# Changes to a nanobody against L-rhamnose 1-epimerase

Target, L-rhamnose 1-epimerase: MRRVAQVIGLRPGKAAEYRELHRAVPGPVLDRLRRSHIANYSIHLLGDRLFSYFEYHGEDLAADLALMADDPATQEWWRLTAPCQRPVDEAGPGAWWASGEQVFLME

Starting nanobody, numbered sequentially rather than by an antibody scheme: EVQLVESGGGLVQAGGSLRLFCAASGFTFSAHIMAWLRQAPGKRREWVAMINVVSSAYYADSVKDRFTISRDNAKNTVSLQMNSLKPEDTAIYFCAAFPPLISSIESGYAHWGQGTQVTVSS

A model of the two together, with the target as the first chain:
Amino acid sequence: MRRVAQVIGLRPGKAAEYRELHRAVPGPVLDRLRRSHIANYSIHLLGDRLFSYFEYHGEDLAADLALMADDPATQEWWRLTAPCQRPVDEAGPGAWWASGEQVFLME
Amino acid sequence: EVQLVESGGGLVQAGGSLRLFCAASGFTFSAHIMAWLRQAPGKRREWVAMINVVSSAYYADSVKDRFTISRDNAKNTVSLQMNSLKPEDTAIYFCAAFPPLISSIESGYAHWGQGTQVTVSS
């Protein structure tokens, strides 16, 4: 199992739109996430940043991400969410979401 | 099999222009963020430009207003138009692809090309 924590920025003026989109995430999008072995997925908005966390329970994350990228409902969802987002300066070279290092865990 | 193949590199005089191309296969191109990165001799790899699934583009400050990234989802290609080239733009240029959910090209979930050499003479 992998724990993934990430951060991305919000474009100016997009926080309200981003909140509204996430009031009712389409069922097929949630189903694809579940079939890709993603659990406990949360996104937290603070200021102009989004902090996401999820747990991955599969055996091949790259393959499960490829299945998400092939899913029509997920593709349409990303067309709505991506225009609200912008990379943060802390992201490494070419990164969309910046990954956080886990420095503490209590199970 | 996933492949990213860069082309269009070469030797150019300072102030000149080049256009790089990256041909992609083996994955759903339209659902991936596409990026160009570069690595100069003795330096760390750095990002240059990025284009998301709705064709919104992002640039490093050093190339802003000189370089333009674009994508053609029908042909599975991404390109980089490089204008007003400077000697400091000399590097191997790499194409990369990653899905919007996963953040870092360095996480091992990105697909990479082999690179194409760009050399800018003064």
């Amino acid at each position: 199992m992998r724990r993934v924590a990430q951060v991305i920025g919000l474009r100016p003026g997009k926080a309200a739109e981003y909140r509204e989109l996430h009031r009712a995430v389409p069922g097929p999008v949630l189903d694809r996430l579940r079939r890709s072995h993603i659990a406990n997925y949360s996104i937290h908005l603070l200021g102009d940043r989004l902090f996401s966390y999820f747990e991955y329970h599969g055996e091949d994350l790259a393959a499960d991400l490829a299945l998400m990228a092939d899913d029509p409902a997920t593709q349409e969802w990303w067309r709505l969410t991506a225009p609200c987002q912008r990379p943060v300066d802390e992201a490494g070279p070419g990164a969309w979401w910046a990954s956080g290092e886990q420095v503490f865990l209590m199970e | 099999e996933v492949q990213l193949v860069e082309s269009g590199g070469g030797l150019v005089q300072a102030g000149g222009s080049l256009r790089l191309f990256c041909a992609a296969s083996g994955f759903t191109f339209s659902a991936h963020i596409m990026a160009w990165l570069r690595q100069a001799p003795g330096k760390r790899r750095e990002w240059v430009a990025m284009i998301n699934v709705v064709s919104s583009a992002y640039y490093a400050d050093s190339v802003k207003d000189r370089f333009t990234i674009s994508r053609d989802n029908a042909k599975n290609t991404v390109s980089l138009q490089m204008n007003s080239l400077k000697p400091e733009d000399t590097a191997i240029y790499f194409c990369a692809a990653f899905p919007p959910l996963i953040s870092s090209i360095e996480s091992g979930y990105a697909h990479w090309g082999q690179g194409t050499q760009v050399t800018v003479s003064s």

Every structure here, and every gain, loss or tie, is computed rather than measured.

## Round 1: Y109M

Would Y109M, in CDR3, make the binder's predicted binding better or worse?

Prediction: Neither. Y109 hydrogen-bonds to target R2 and rests against R2, L61 and A62, whereas methionine keeps only A62. The pose shifts and contacts are traded elsewhere, which may offset the loss. The starting design remains the reference, the best so far, on which each change is made.

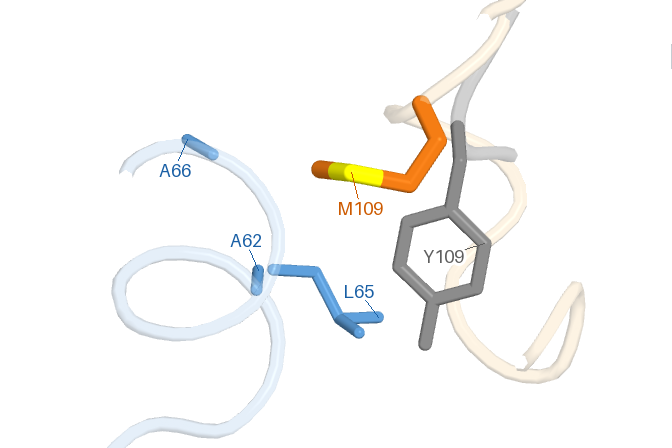
Y109M near target A62, L65 and A66, with the old binder laid onto the new pose, the old side chain gray, the new one orange and target residues blue. Here and below, any dashes link polar atoms that lie close in one sampled model; the text goes by what most predictions agree on, which may be fewer bonds.

## Round 2: S103M

Is the CDR3 variant S103M predicted to outperform the reference?

Prediction: No, performance is on par. S103 makes hydrogen bonds with target Q6, W96, W97 and S99, while methionine only grazes the surface. Binder L101 gains contact with target W78, but the contacts do not readily explain why losing those bonds costs so little. Serine stays.

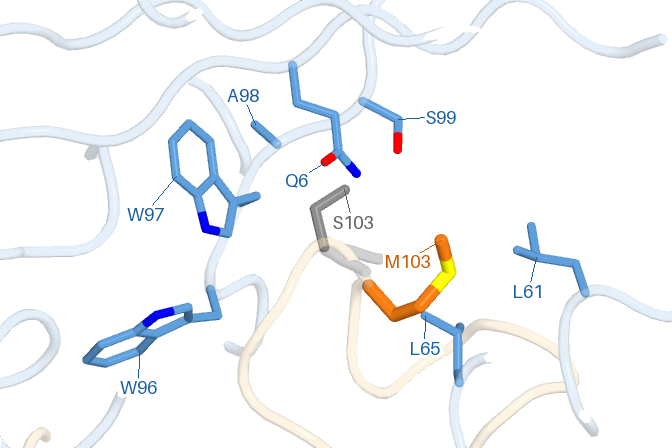
S103M near target Q6, W96, W97 and S99.

## Round 3: I105H

Does I105H, in CDR3, weaken the modelled interaction?

Prediction: No, it is essentially unaffected. Isoleucine lies against target G94, and histidine merely brushes target S99. The G94 contact seems to contribute little, as do the hydrogen bonds lost at binder S103 and Y109. The reference stands.

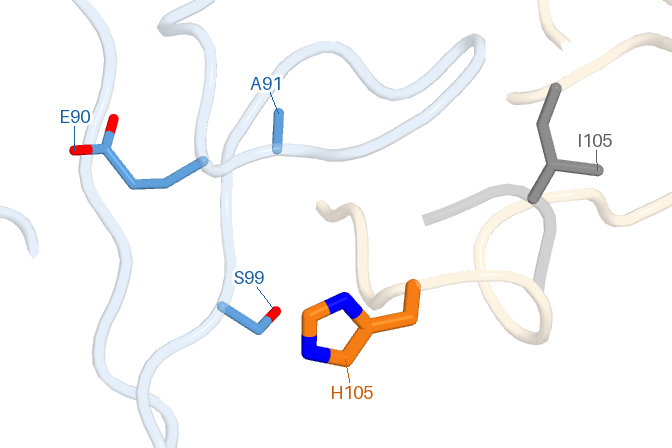
I105H near target E90, A91 and S99, with the old binder laid onto the new pose.

## Round 4: A31D

Is the computed effect of A31D, in CDR1, enhancing, neutral or detrimental?

Prediction: Detrimental. Alanine sits against target A69 and Q75. The variant cannot be placed reliably, so its contacts are unknown, but a larger, charged side chain may fit poorly where a methyl group sat. Alanine stays.

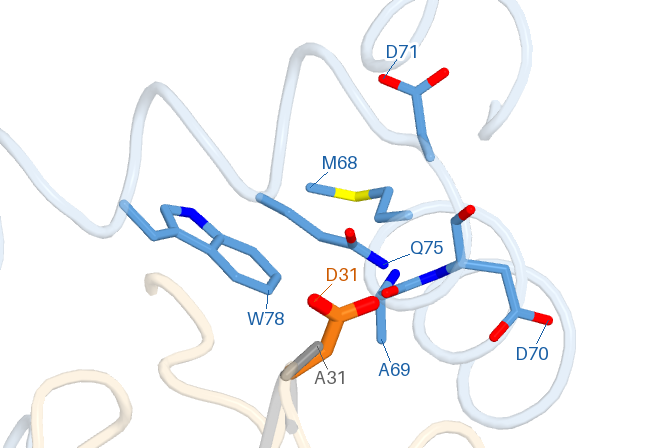
A31D near target A69, D70, D71 and Q75, with the variant laid onto the earlier pose.

## Round 5: F98T

Is F98T, in CDR3, expected to increase affinity?

Prediction: No, a decrease is expected. Phenylalanine covers the target loop residues G94, A95 and W96. No dependable pose emerges with threonine, which is plausibly too small and polar to replace the ring. F98 is retained.

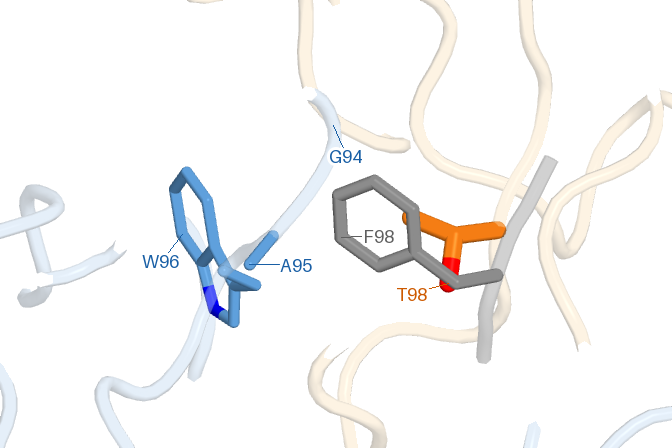
F98T near target G94, A95 and W96.

## Round 6: P99A

Is the CDR3 variant P99A modelled as a weaker or stronger partner?

Prediction: Much weaker, it appears. Proline touches target W78, and the alanine variant's placement is uncertain. Because proline restricts the backbone, it may also hold CDR3 in a shape that suits this site. P99 stays.

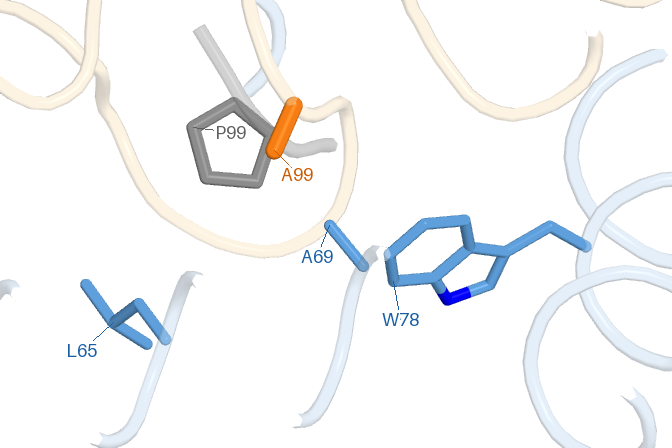
P99A near target L65, A69 and W78.

## Round 7: V54D

Would V54D, in CDR2, make predicted binding better or worse?

Prediction: Far better. Valine contacts target R79 and P83; aspartate keeps P83 and forms a salt bridge with target R11. The pose shifts, with binder S30 gaining a hydrogen bond to target R79 and binder T28 losing its bond to target D70. The charge pair is a likely cause, though the rearrangement may contribute. This variant becomes the reference.

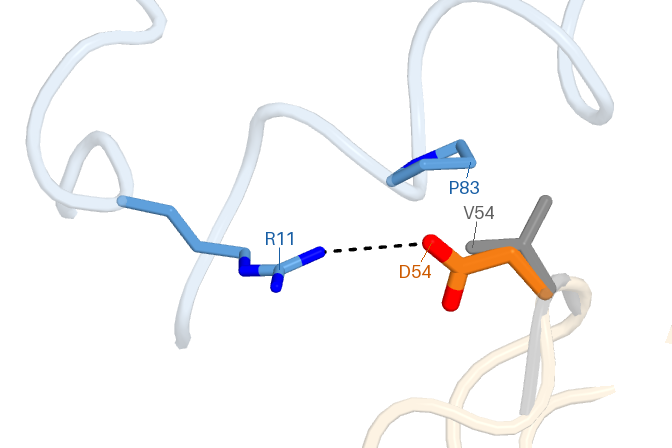
V54D near target R11 and P83, with the old binder laid onto the new pose.

## Round 8: V53Y

Is the CDR2 variant V53Y predicted to outperform the reference?

Prediction: No, it underperforms by a wide margin. Both side chains touch target P83, so the ring adds no partner. Meanwhile binder D54, M50 and L101 lose contact with target P83, P87 and A69, respectively. Tyrosine may be too bulky to settle here without disturbing the interface, and it is not kept.

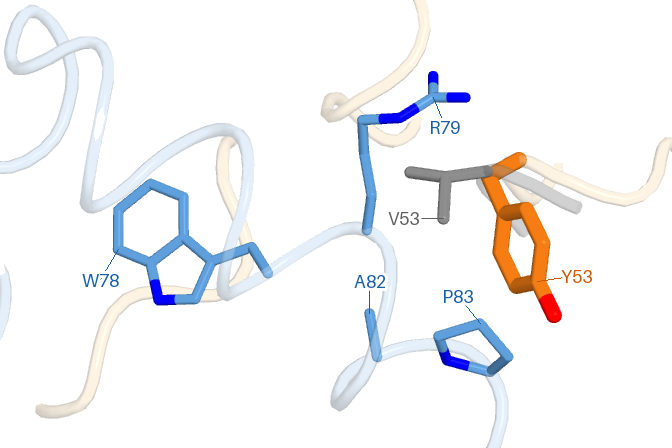
V53Y near target W78, R79, A82 and P83.

## Round 9: Y58F

Does Y58F, in CDR2, weaken the modelled interaction?

Prediction: No, it is about the same. Tyrosine hydrogen-bonds to target R11 and leans on R11 and R86. Phenylalanine lacks the hydroxyl and lies against target R86 and P87, suggesting that the ring alone is enough. The reference keeps Y58.

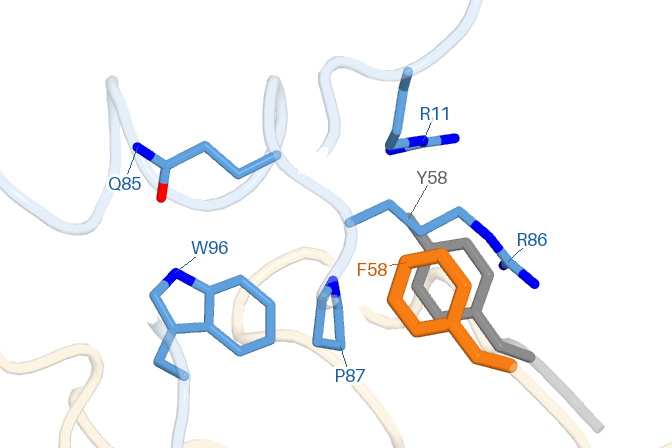
Y58F near target R11, R86 and P87.

## Round 10: P100V

Is the computed effect of P100V, in CDR3, enhancing, neutral or detrimental?

Prediction: Strongly detrimental. Proline nestles among target W78, A82 and W96, while valine reaches only W78. The pose shifts, and binder F98 and L101 lose contacts too. Proline's ring probably both fits this spot and positions its neighbours. It stays.

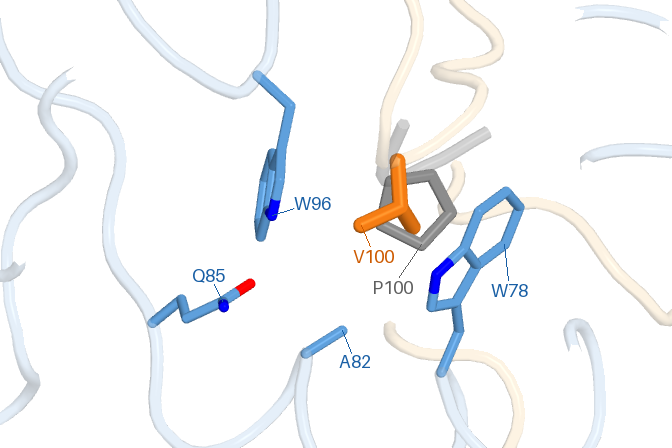
P100V near target W78, A82 and W96.

## Round 11: I105D

Is I105D, in CDR3, expected to increase affinity?

Prediction: No, little difference is expected. In the current reference, isoleucine touches target R2 and V4; aspartate only skims target A62. With histidine also neutral earlier, this side chain appears to matter little. The change is not carried forward.

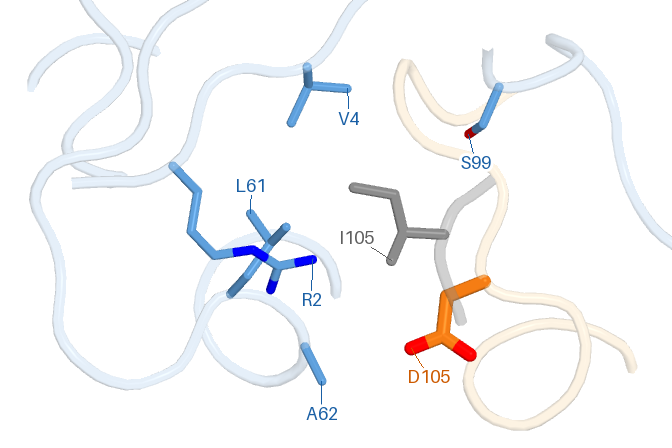
I105D near target R2, V4 and A62.

## Round 12: L101F

Is the CDR3 variant L101F modelled as a weaker or stronger partner?

Prediction: Stronger, it appears. Leucine contacts target L65, A69 and W78. In a shifted pose, phenylalanine keeps L65 and W78 and reaches target L33, I38, Y41, F54 and M68, while its backbone hydrogen-bonds to target Q6. The larger ring seems to fill a hydrophobic pocket more completely. L101F joins V54D in the reference.

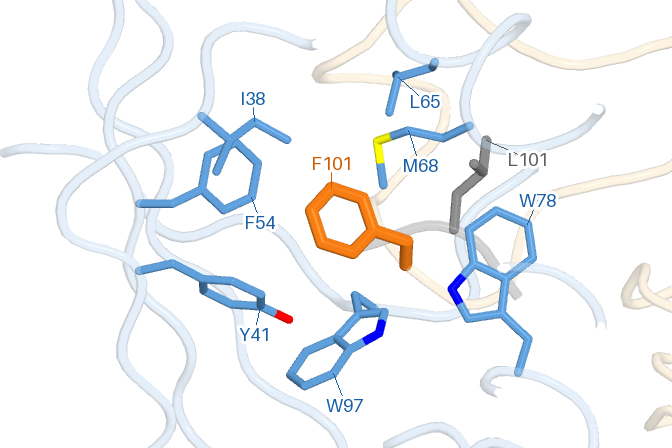
L101F near target I38, Y41, F54, L65, M68 and W78.

## Round 13: S30V

Would S30V, in CDR1, make predicted binding better or worse?

Prediction: Neither. Serine hydrogen-bonds to target R79, and valine makes no lasting contact. That bond may be worth little, or a new one from binder Y58 to the backbone of target Q85 may compensate. S30 stays.

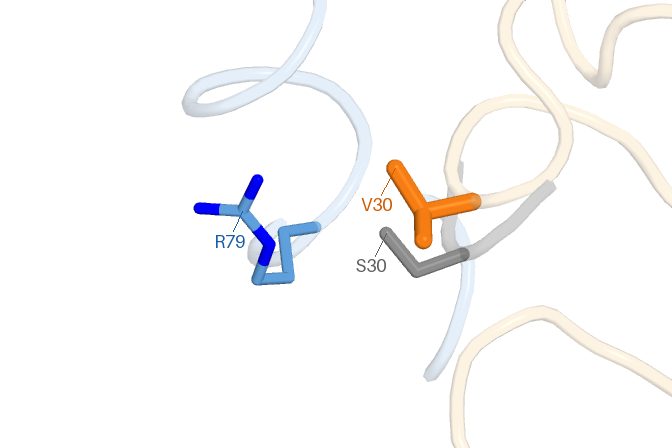
S30V near target R79.

## Round 14: P100D

Is the CDR3 variant P100D predicted to outperform the reference?

Prediction: No, it falls far short. Proline rests on target W78 and A82, with a backbone hydrogen bond to W97. Aspartate keeps these partners and adds hydrogen bonds, including to target T81 and W96, so contacts alone do not explain the result. As with valine, losing proline's rigidity may be costly, and burying a charge could add to the penalty. P100 is retained.

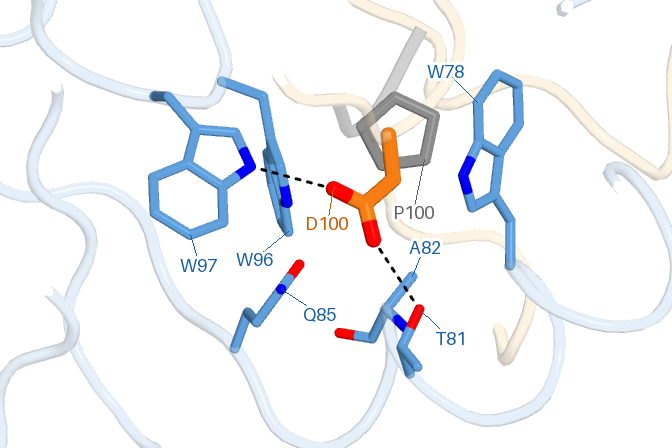
P100D near target W78, T81, A82, W96 and W97.

## Round 15: F101V

Does F101V, in CDR3, weaken the modelled interaction?

Prediction: Yes, it does. Of the target residues surrounding phenylalanine, valine still rests against only M68 and W78, and its backbone bonds to target W97 instead of Q6. Together with the leucine comparison, this suggests that the pocket rewards a large hydrophobic side chain. F101 stays.

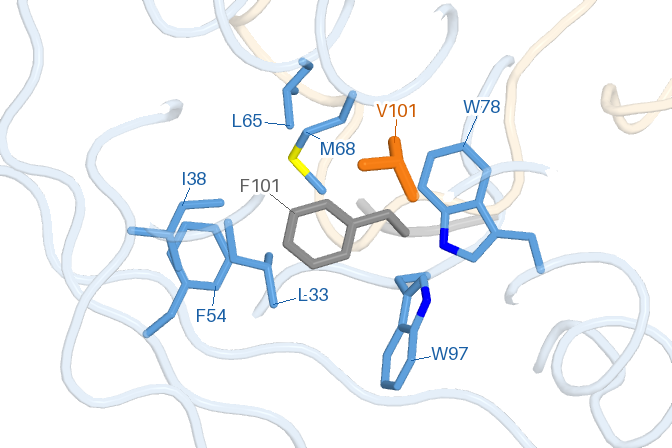
F101V near target L33, I38, F54, M68 and W78.

## Round 16: V53L

Is the computed effect of V53L, in CDR2, enhancing, neutral or detrimental?

Prediction: Enhancing. Valine touches only target P83, whereas leucine lies along the target helix at W78, R79 and A82. Leucine seems to offer extra reach without the rigid bulk of tyrosine, although tyrosine was tried on an earlier reference. V53L is carried forward.

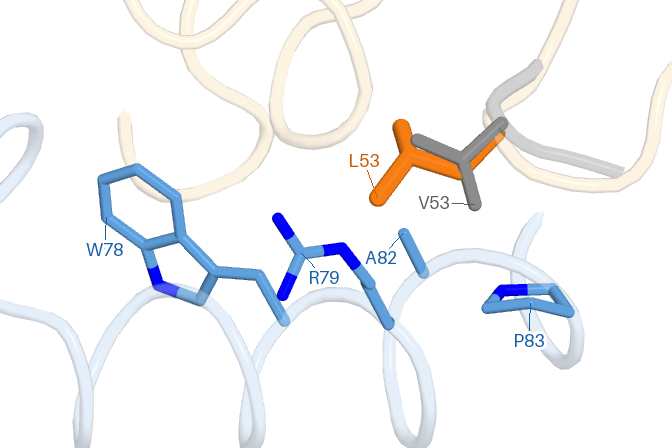
V53L near target W78, R79, A82 and P83.

## Round 17: N52M

Is N52M, in CDR2, expected to increase affinity?

Prediction: No, a large decrease is expected. Asparagine hydrogen-bonds to the backbone of target A82 and Q85 and touches W96. Methionine contacts target P83 and W96 but cannot replace those bonds, which probably anchor CDR2. New bonds at binder T28 and S103 apparently do not compensate. N52 stays.

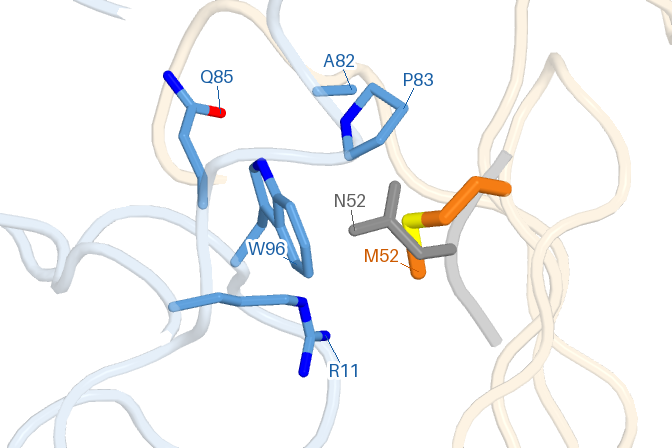
N52M near target A82, P83, Q85 and W96.

## Round 18: I102Y

Is the CDR3 variant I102Y modelled as a weaker or stronger partner?

Prediction: Apparently neither. Tyrosine keeps isoleucine's contacts with target V4, Q6, F54 and L65, adding L61 and a hydrogen bond to R2. However, binder F101, S103 and E106 lose backbone hydrogen bonds, so gains and losses may cancel. The reference keeps I102.

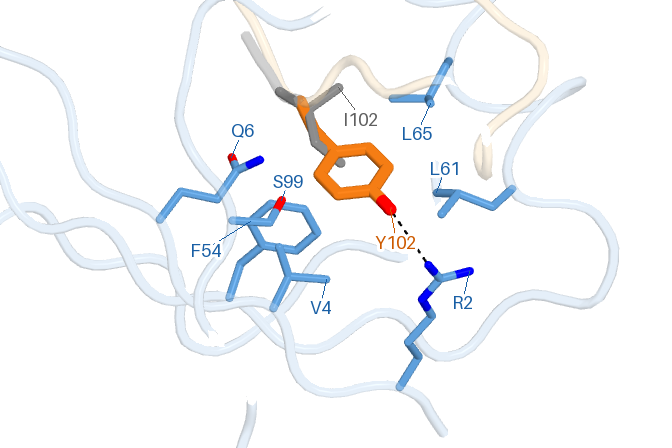
I102Y near target R2, V4, Q6, F54, L61 and L65.

## Round 19: E106I

Would E106I, in CDR3, make predicted binding better or worse?

Prediction: Neither. Glutamate forms a salt bridge with target R2 and a hydrogen bond to S99. Isoleucine gives these up, but keeps the backbone bond to R2 and lies against target V4 and S99. Nonpolar contact may stand in for the polar ones. E106 stays.

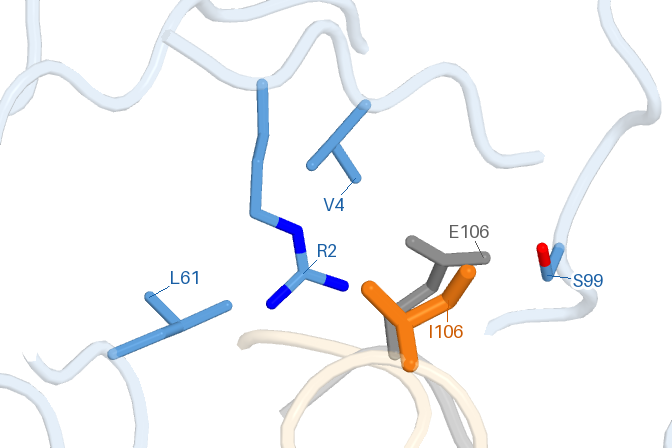
E106I near target R2, V4 and S99.

## The design with V53L, V54D and L101F

The best design of the series comes from round 16. It carries V53L, V54D and L101F, and is predicted to bind far better than the start, with a confidently modelled interface.

Its sequence: EVQLVESGGGLVQAGGSLRLFCAASGFTFSAHIMAWLRQAPGKRREWVAMINLDSSAYYADSVKDRFTISRDNAKNTVSLQMNSLKPEDTAIYFCAAFPPFISSIESGYAHWGQGTQVTVSS

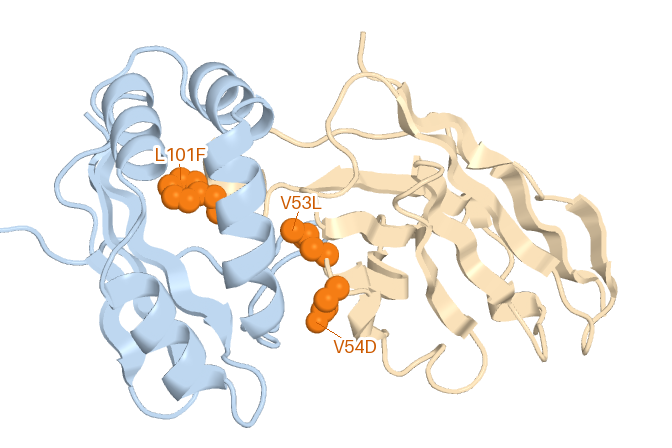
The whole final complex, with the target pale blue, the binder pale orange and the side chains that differ from the start as orange spheres.

## What this target wants from a binder

The predictions favor an interface carried by CDR3 and CDR2. In CDR3, they favor a large aromatic side chain at binder position 101, where phenylalanine fills the pocket lined by target L33, I38, Y41, F54, L65, M68 and W78. Just before it, they favor prolines at 99 and 100 against target W78, and phenylalanine at 98 beside target G94.

In CDR2, they favor asparagine at 52 to bond with the target backbone, a medium-sized aliphatic side chain such as leucine at 53 along the helix, and aspartate at 54 to pair with target R11.

Binder positions 30, 58, 102, 103, 105, 106 and 109 tolerate the changes tried, often despite lost hydrogen bonds, so an apparent contact is no proof that a side chain matters. The predictions disfavor replacing either proline, shrinking F98 or F101, swapping N52's amide for a nonpolar side chain, and placing tyrosine at 53 or aspartate at 31.